Client: The target is a DUF2845 domain-containing protein from Aliiglaciecola: MVFNFKRKCILGLCLIFSAGSAYADSMRCGSKLIKTGDSTIDVLLKCGDPNYKEDLSKHQKKHTRVNVERHLYKREKGQLQKILVFHDGVLVEIQNGPRN

The starting antibody Fv, numbered sequentially along each chain, is: VH: QVQLVQSGAEVKKPGSSVKVSCKASGGDFRIDTISWVRQAPGQGLEWMGSILPVFDMPNYAQKFQGRVTITADESTSTAYMELSSLRSEDTAVYYCARGITASGDHWGQGTLVTVSS VL: DIQMTQSPSSVSASVGDRVTITCRASQGTSISVNWYQQKPGKAPKLLIYAAFFLQSGVPSRFSGSGSGTDFTLTISSLQPEDFATYYCQQLSSGRTFGQGTKVEIK

In silico complex, binder last:
Amino acid sequence: MVFNFKRKCILGLCLIFSAGSAYADSMRCGSKLIKTGDSTIDVLLKCGDPNYKEDLSKHQKKHTRVNVERHLYKREKGQLQKILVFHDGVLVEIQNGPRN
Amino acid sequence: QVQLVQSGAEVKKPGSSVKVSCKASGGDFRIDTISWVRQAPGQGLEWMGSILPVFDMPNYAQKFQGRVTITADESTSTAYMELSSLRSEDTAVYYCARGITASGDHWGQGTLVTVSS
Amino acid sequence: DIQMTQSPSSVSASVGDRVTITCRASQGTSISVNWYQQKPGKAPKLLIYAAFFLQSGVPSRFSGSGSGTDFTLTISSLQPEDFATYYCQQLSSGRTFGQGTKVEIK
């Protein structure tokens, strides 16, 4: 009865690959992972320059006193583009854009 | 000043569809995320989906995938949420919310949708 | 989707009390958690975003902390206008809300 041990190994392997279901709040650049909480400098060092930056501080209400930037990473062809929103140099949100 | 004004209350029969509008004024509609959140009577909040108008690309909660359509019309600064195949458990207040992130720092007044036979 | 378990379901408290509300995520969410206040018949109001950023116009008695799976909203000194229902929301996968915590007069 060797199937029980092999089935557990197969299930363990499936569980390991299922852990790859990390979604919209991350971006991978080579071996490096971007998560909310990373600084603007962290993202620059891990992923390089974005394709486009917006300074959205001017578009906020007068009583909002947070520096706001939105960065676009187009990624490779066929991948979802990534939109990163920074408040006071902290990554607060990662959104998916259109497929590149 | 930023405002969100939603369409009025609706009464619908099971199996029909409803389309709720959310008209934005102030700010820049094109770059704000518009989110839709509902609340059944006496219940908690439930996220349905969102759209960023400049990309015209909605994101839907898995529960509503296939039944919900979220759209935005930049020329009128209006977002829409359409829910099809209505059931009695879809009776809720439907809110739109807006912000640079999907967090929503401005909310509409809510639209009561009642589904009854 | 990540599920958010909020506790307690309700809090009976007096003006001036320190109130602590917690949410636990079924999986890690980094700092992608918001807190909302809702009064009866009103739309929710954003209090805290990205776990600890205070929304503009929200009093400094509100604070948020945590990362990963365990998150806390604290009201340092409860005021009469703070009696409401509070919700957490994760924004990492599925954007799900906790079930709510009602803060009511003792």

Consultant: All structures and effects here are computed predictions, and real binding may differ.

Client: Light-chain Tyr49 hydrogen-bonds to target His87, and Ala50 rests against target Val92. If the start acquires Y49R+A50L, which way would binding move?

Consultant: Sharply downward, most likely. No credible pose emerges. Losing the ring or crowding Val92 could be responsible.

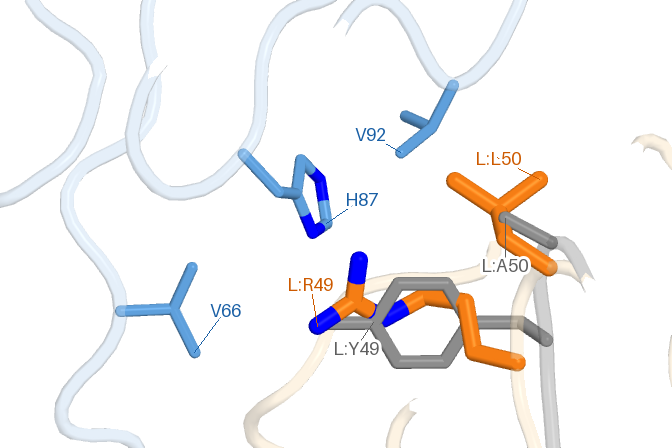
Light-chain Y49R+A50L overlaid on the earlier pose near target His87 and Val92, with old side chains gray, new ones orange and the target blue. Throughout, dashed lines are the polar contacts of just the one model drawn; a bond that most other predictions lack is treated as absent in the text.

Client: Heavy-chain Asp28 grazes target His59, and Met57 grazes target Gly97 and Pro98. True or false: D28I+M57N weakens predicted binding.

Consultant: False; it improves, making this mutant the running best. Ile28 packs against His59, while Asn57 meets Pro98 and hydrogen-bonds to the Gly97 backbone. Either firmer contact could help.

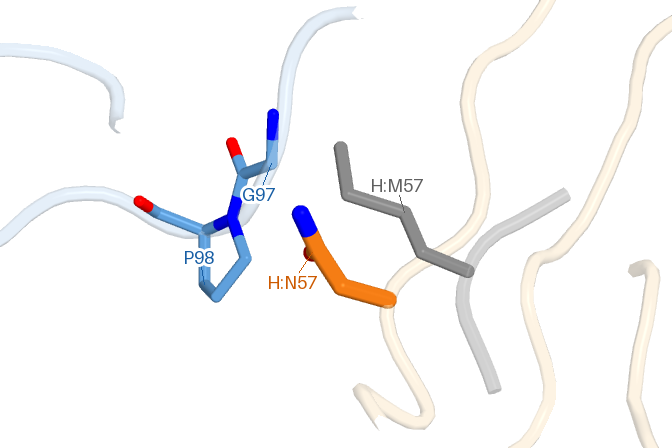
Heavy-chain M57N beside target Gly97 and Pro98.

Client: Heavy-chain Leu52 brushes target Arg70 and Ile83; Thr101 packs against target Val85 and Glu93. Would L52V+T101N mature affinity?

Consultant: No, predicted affinity erodes. The pose shifts, both new residues make only glancing contact, and packing on target His59, Leu72 and Pro98 is lost. Asparagine may miss threonine's methyl group beside Val85.

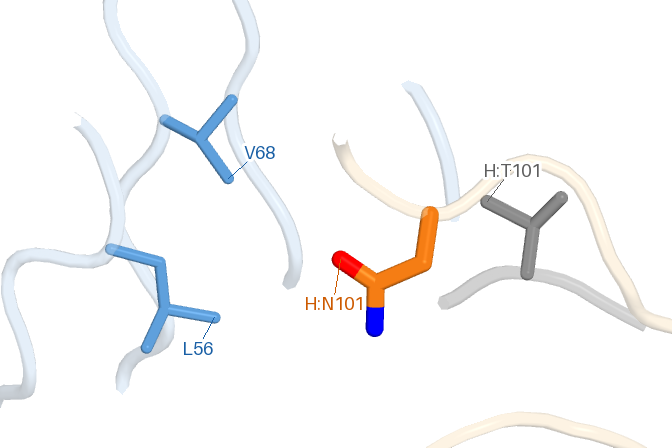
Heavy-chain T101N near target Leu56 and Val68, with the old binder overlaid on the new pose.

Client: Suppose the running best acquires heavy-chain T101K, at that same Val85 contact, and light-chain S30Q, where serine meets target Thr36. Where would binding go?

Consultant: Far downward, most likely, with no reliable pose. Lysine might pair with target Glu93, but is perhaps too long here; the glutamine could also contribute.

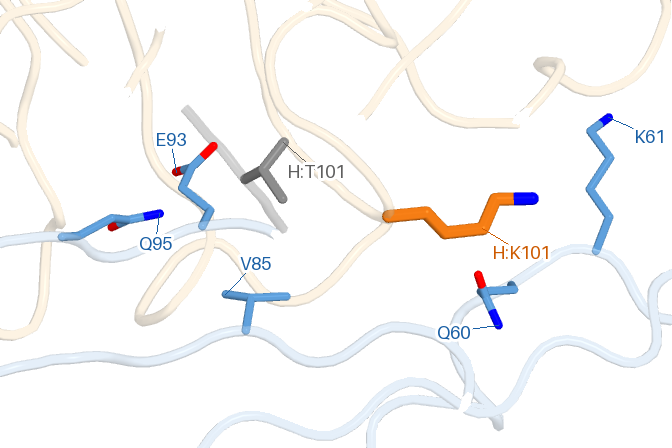
Heavy-chain T101K overlaid on the earlier pose near target Val85 and Glu93.

Client: Heavy-chain Val54 has no steady contact. Light-chain Thr29 skims target Thr36, and Leu91 skims target Asp25 and Glu93. True or false: heavy-chain V54I with light-chain T29I+L91S binds less well.

Consultant: False; it is predicted to bind better and becomes the running best. The new residues touch little or nothing, so contacts don't explain the gain.

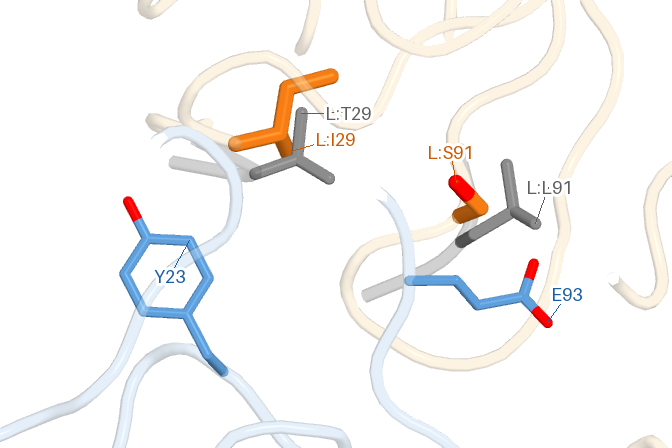
Light-chain L91S+T29I with target Tyr23 and Glu93.

Client: Heavy-chain Phe55 lies against target Leu72, Ile83 and Pro98, and light-chain Ser56 hydrogen-bonds to target Thr64. Would heavy-chain F55L+T101E with light-chain S56R mature affinity?

Consultant: No, predicted affinity falls steeply, and no dependable pose remains. Glutamate near target Glu93 may be repelled, and leucine offers less hydrophobic surface, but neither is isolated.

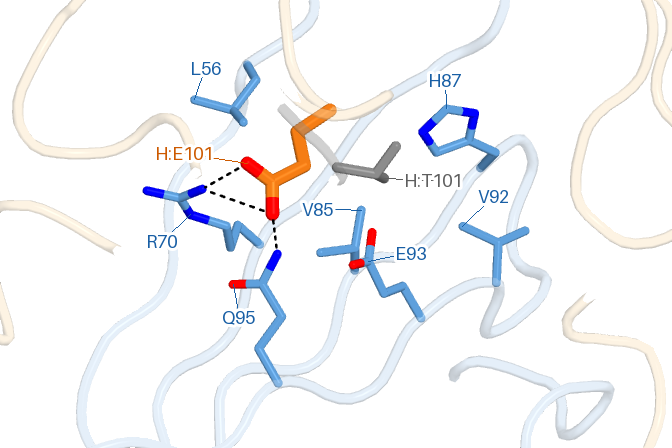
Heavy-chain T101E among target Val85, His87 and Glu93.

Client: Heavy-chain Ala102 bonds through its backbone to target Glu93; light-chain Ile31 packs against target Thr36 and Gly37. Which way would heavy-chain A102H with light-chain I31H move binding?

Consultant: Steeply downward, most likely. Light-chain His31 hydrogen-bonds to Thr36, but the pose shifts and heavy-chain His102 trades the Glu93 bond for contact with target His87. The ring may be too bulky there.

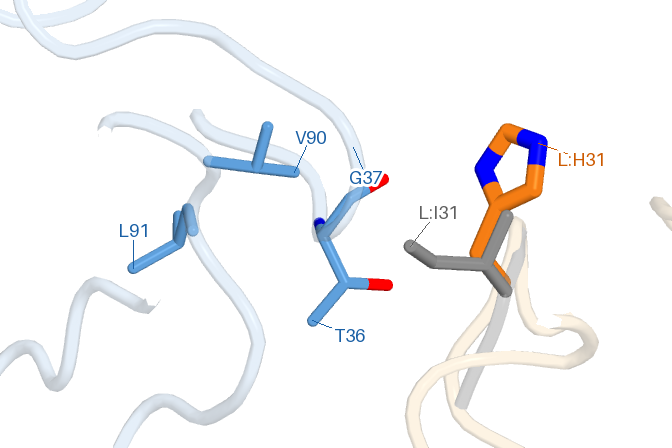
Light-chain I31H beside target Thr36 and Gly37.

Client: Heavy-chain Ile100 packs against target Leu56 and Val85. Light-chain Ser92 grazes target Asp25, which bonds to the backbone of light-chain Gly94. True or false: heavy-chain I100E with light-chain S92R+G94A binds less well.

Consultant: True, in the prediction. Arg92 gains a backbone bond to Asp25, but Ala94 loses contact and Glu100 keeps only Leu56. A charge probably suits this hydrophobic patch poorly.

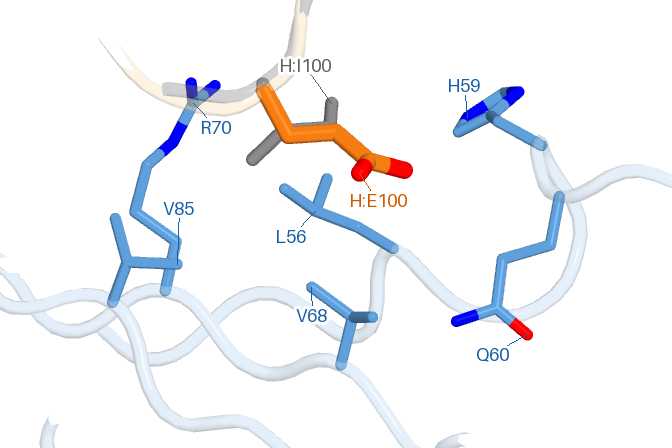
Heavy-chain I100E near target Leu56 and Val85.

Client: Would heavy-chain A102K with light-chain A50F+G94R, at the contacts with target Glu93, Val92 and Asp25 respectively, mature affinity?

Consultant: No, predicted affinity drops heavily, leaving no trustworthy pose. Three tiny residues all grow, so crowding is plausible.

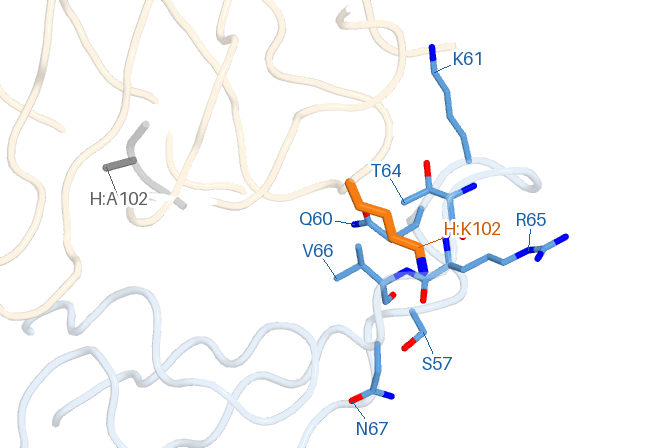
Heavy-chain A102K overlaid on the earlier pose near target Lys61, Thr64 and Val66.

Client: Heavy-chain Leu52 brushes target Arg70, Ile83 and Gln95, next to Phe55's hydrophobic patch. Where would L52F+F55I take binding?

Consultant: Downward, most likely. Phe52 reaches Ile83, but Ile55 packs only on target Gly97 and Pro98, and heavy-chain Asn57 and Asn59 lose their bonds to the target backbone. The ring seems better placed at 55, where it reaches target Leu72.

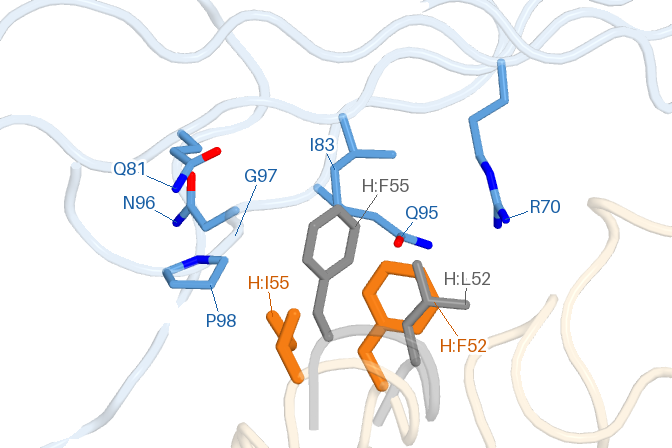
Heavy-chain F55I+L52F near target Ile83, Gly97 and Pro98.

Client: Heavy-chain Ile100 sits on target Leu56 and Val85, while light-chain Ser30 skims target Lys35 and Thr36. True or false: heavy-chain I100L with light-chain S30V binds less well.

Consultant: True; predicted binding is far weaker, without a convincing pose. Isoleucine's exact shape may matter, yet even glutamate at 100 kept a pose. Both mutants replacing Ser30 lose theirs, so it is also a suspect.

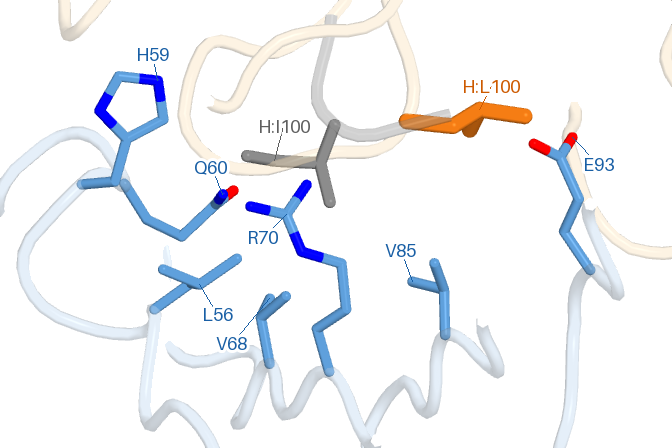
Heavy-chain I100L overlaid on the earlier pose near target Leu56, Val68 and Val85.

Client: Heavy-chain Asn59 hydrogen-bonds to the backbone of target Asn96, and Ser103 grazes target Glu93. Would N59D+S103Y mature affinity?

Consultant: No, it is expected to erode it. Tyr103 finds target His59, but Asp59 disengages and the shifted pose takes heavy-chain Phe55 off target Leu72. Aspartate lacks asparagine's side-chain hydrogen-bond donor, which may matter.

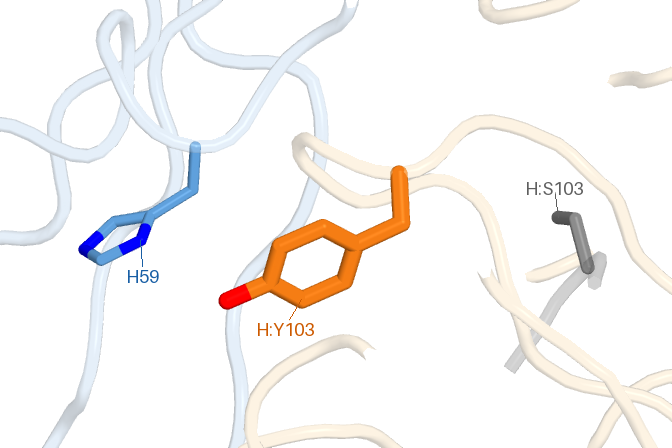
Heavy-chain S103Y beside target His59, with the old binder overlaid on the new pose.

Client: Light-chain Ile29 and Ser92 brush target Thr36 and Asp25 respectively; Tyr49 bonds to target His87 and packs on it and Val92. Which way would I29F+Y49F+S92H move binding?

Consultant: Probably nowhere, so the running best stands. Phe29 has no steady contact, Phe49 keeps the packing, and His92 engages target Ala24 and Asp25. The tyrosine hydroxyl looks dispensable, unless the added contacts mask its loss.

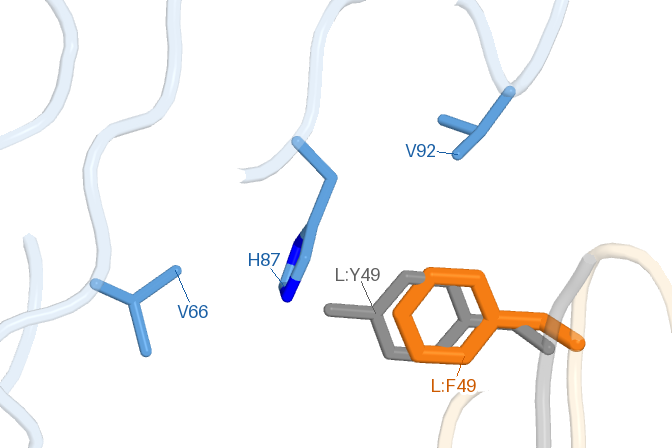
Light-chain Y49F against target His87 and Val92.

Client: Light-chain Ser32 hydrogen-bonds to target Thr36, Ser93 skims target Ala24 and Asp25, and heavy-chain Ala102 holds target Glu93. True or false: heavy-chain A102Y with light-chain S32N+S93I binds less well.

Consultant: True, by a wide predicted margin. The Glu93 and Thr36 bonds survive, but the pose shifts and heavy-chain Phe55 and Asn57 lose contacts. Every mutant enlarging Ala102 fares much worse, suggesting limited room, though each carries other edits.

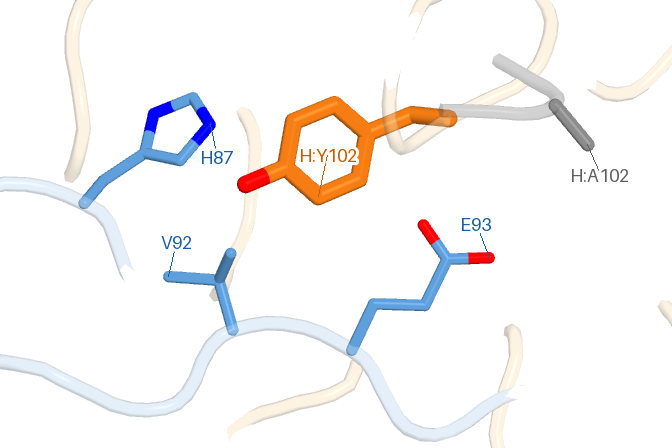
Heavy-chain A102Y near target His87, Val92 and Glu93.

Client: Light-chain Gly28 has no steady contact, and Ser56 bonds to target Thr64. Would G28K+S56G mature affinity?

Consultant: No, predicted affinity stays flat, and neither edit is kept. Lys28 stays clear, and Gly56 merely brushes target His63 and Thr64. The serine's bond apparently adds little.

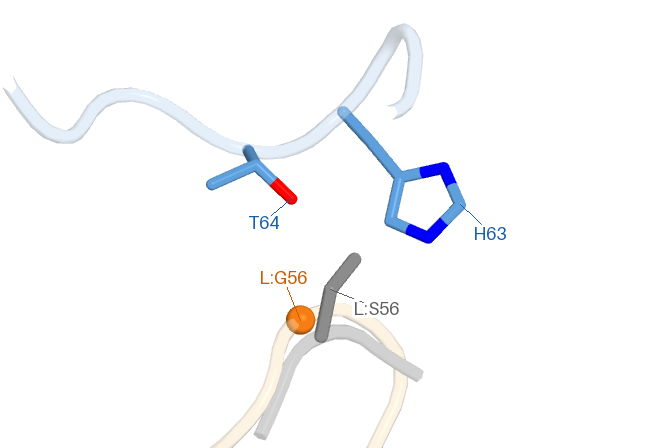
Light-chain S56G beside target His63 and Thr64.

Client: Heavy-chain Asp32 lacks a steady partner; light-chain Ile31 covers target Thr36 and Gly37, and Ser56 has its Thr64 bond. Where would heavy-chain D32Y with light-chain I31S+S56N take binding?

Consultant: Downward, most likely. Tyr32 and Asn56 barely reach the target, and Ser31 holds Thr36 but not Gly37. Since glycine at 56 was tolerated, lost isoleucine packing may matter more than the lost serine bond.

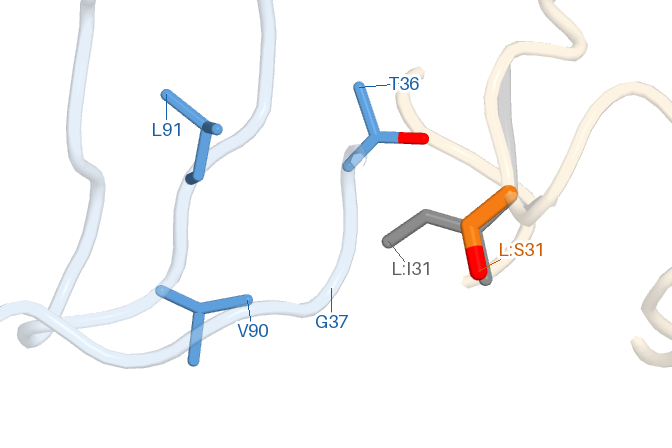
Light-chain I31S beside target Thr36 and Gly37.

Client: Neither heavy-chain Pro53 nor light-chain Gln55 touches the target steadily. True or false: heavy-chain P53L with light-chain Q55E binds less well.

Consultant: False; predicted binding improves, giving a new running best. Leu53 stays out of contact, but Glu55 forms a salt bridge with target Lys62, and heavy-chain Asp32 gains one with target Lys61. Charge pairing plausibly outweighs the few contacts lost, though Leu53 may also reshape its loop.

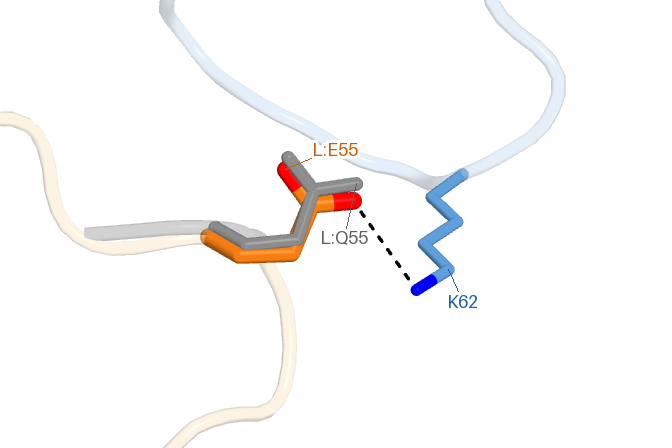
Light-chain Q55E beside target Lys62.

Client: Heavy-chain Ile28 packs on target His59, light-chain Tyr49 engages target His87 and Val92, and light-chain Ser93 skims target Ala24 and Asp25. Would heavy-chain I28F with light-chain Y49R+S93T mature affinity?

Consultant: No, predicted affinity declines. Thr93 meets target Tyr23 and Arg49 keeps the packing, but the His87 bond goes, Phe28 disengages, and heavy-chain contacts with target Lys61 and Lys62 are lost. Added positive charge may disfavor that lysine-rich loop. Arg49 permits a pose here, hinting that A50L contributed to the first mutant's collapse.

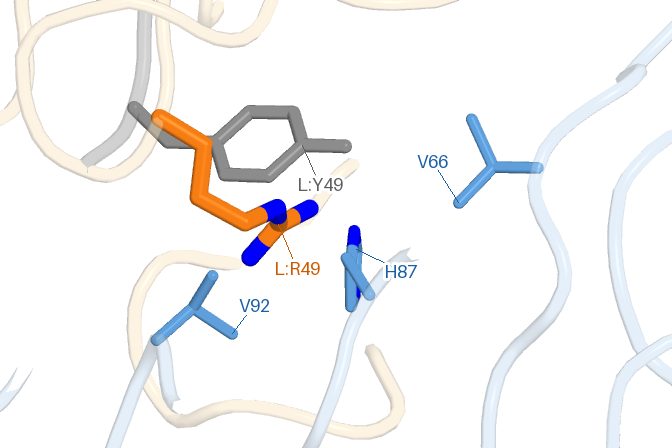
Light-chain Y49R near target His87 and Val92.

Client: Which design is best overall?

Consultant: The one carrying heavy-chain D28I+P53L+V54I+M57N and light-chain T29I+Q55E+L91S, predicted to bind far better than the start, with a confident interface: VH: QVQLVQSGAEVKKPGSSVKVSCKASGGIFRIDTISWVRQAPGQGLEWMGSILLIFDNPNYAQKFQGRVTITADESTSTAYMELSSLRSEDTAVYYCARGITASGDHWGQGTLVTVSS VL: DIQMTQSPSSVSASVGDRVTITCRASQGISISVNWYQQKPGKAPKLLIYAAFFLESGVPSRFSGSGSGTDFTLTISSLQPEDFATYYCQQSSSGRTFGQGTKVEIK

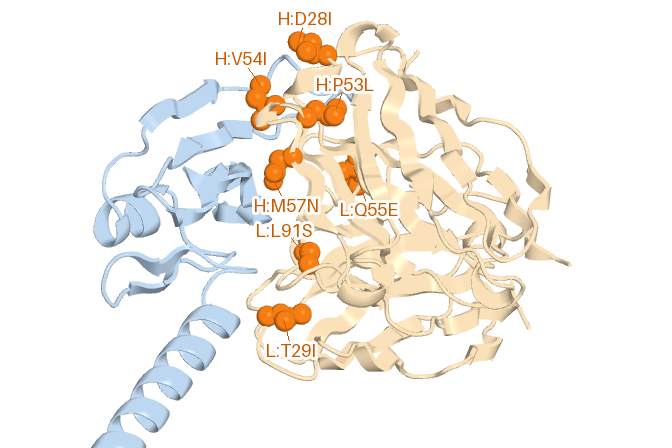
The final complex, with the target pale blue, the binder pale orange and side chains that differ from the start as orange spheres.

Client: What does this target want from a binder?

Consultant: The predictions favor hydrophobic cover for its strands: heavy-chain Phe55 on target Leu72, Ile83 and Pro98, heavy-chain Ile100 on target Leu56 and Val68, and light-chain rings at 49 and 53 on target His87 and Val92. Compact residues suit the center, with heavy-chain Thr101 and Ala102 at target Val85 and Glu93, and light-chain Ala50 at Val92.

Around them, the predictions favor heavy-chain Asn57 against the target backbone, heavy-chain Ile28 on target His59, and light-chain Ile31 and Ser32 at target Thr36. Opposite charges complete the fit: heavy-chain Asp32 and light-chain Glu55 for target Lys61 and Lys62, and light-chain Arg95 for target Glu93.

They disfavor charges at heavy-chain 100 or 101, bulk at heavy-chain 102 or light-chain 50, and replacing heavy-chain Phe55 or light-chain Ser30. Every mutant combines edits, so these preferences remain inferences.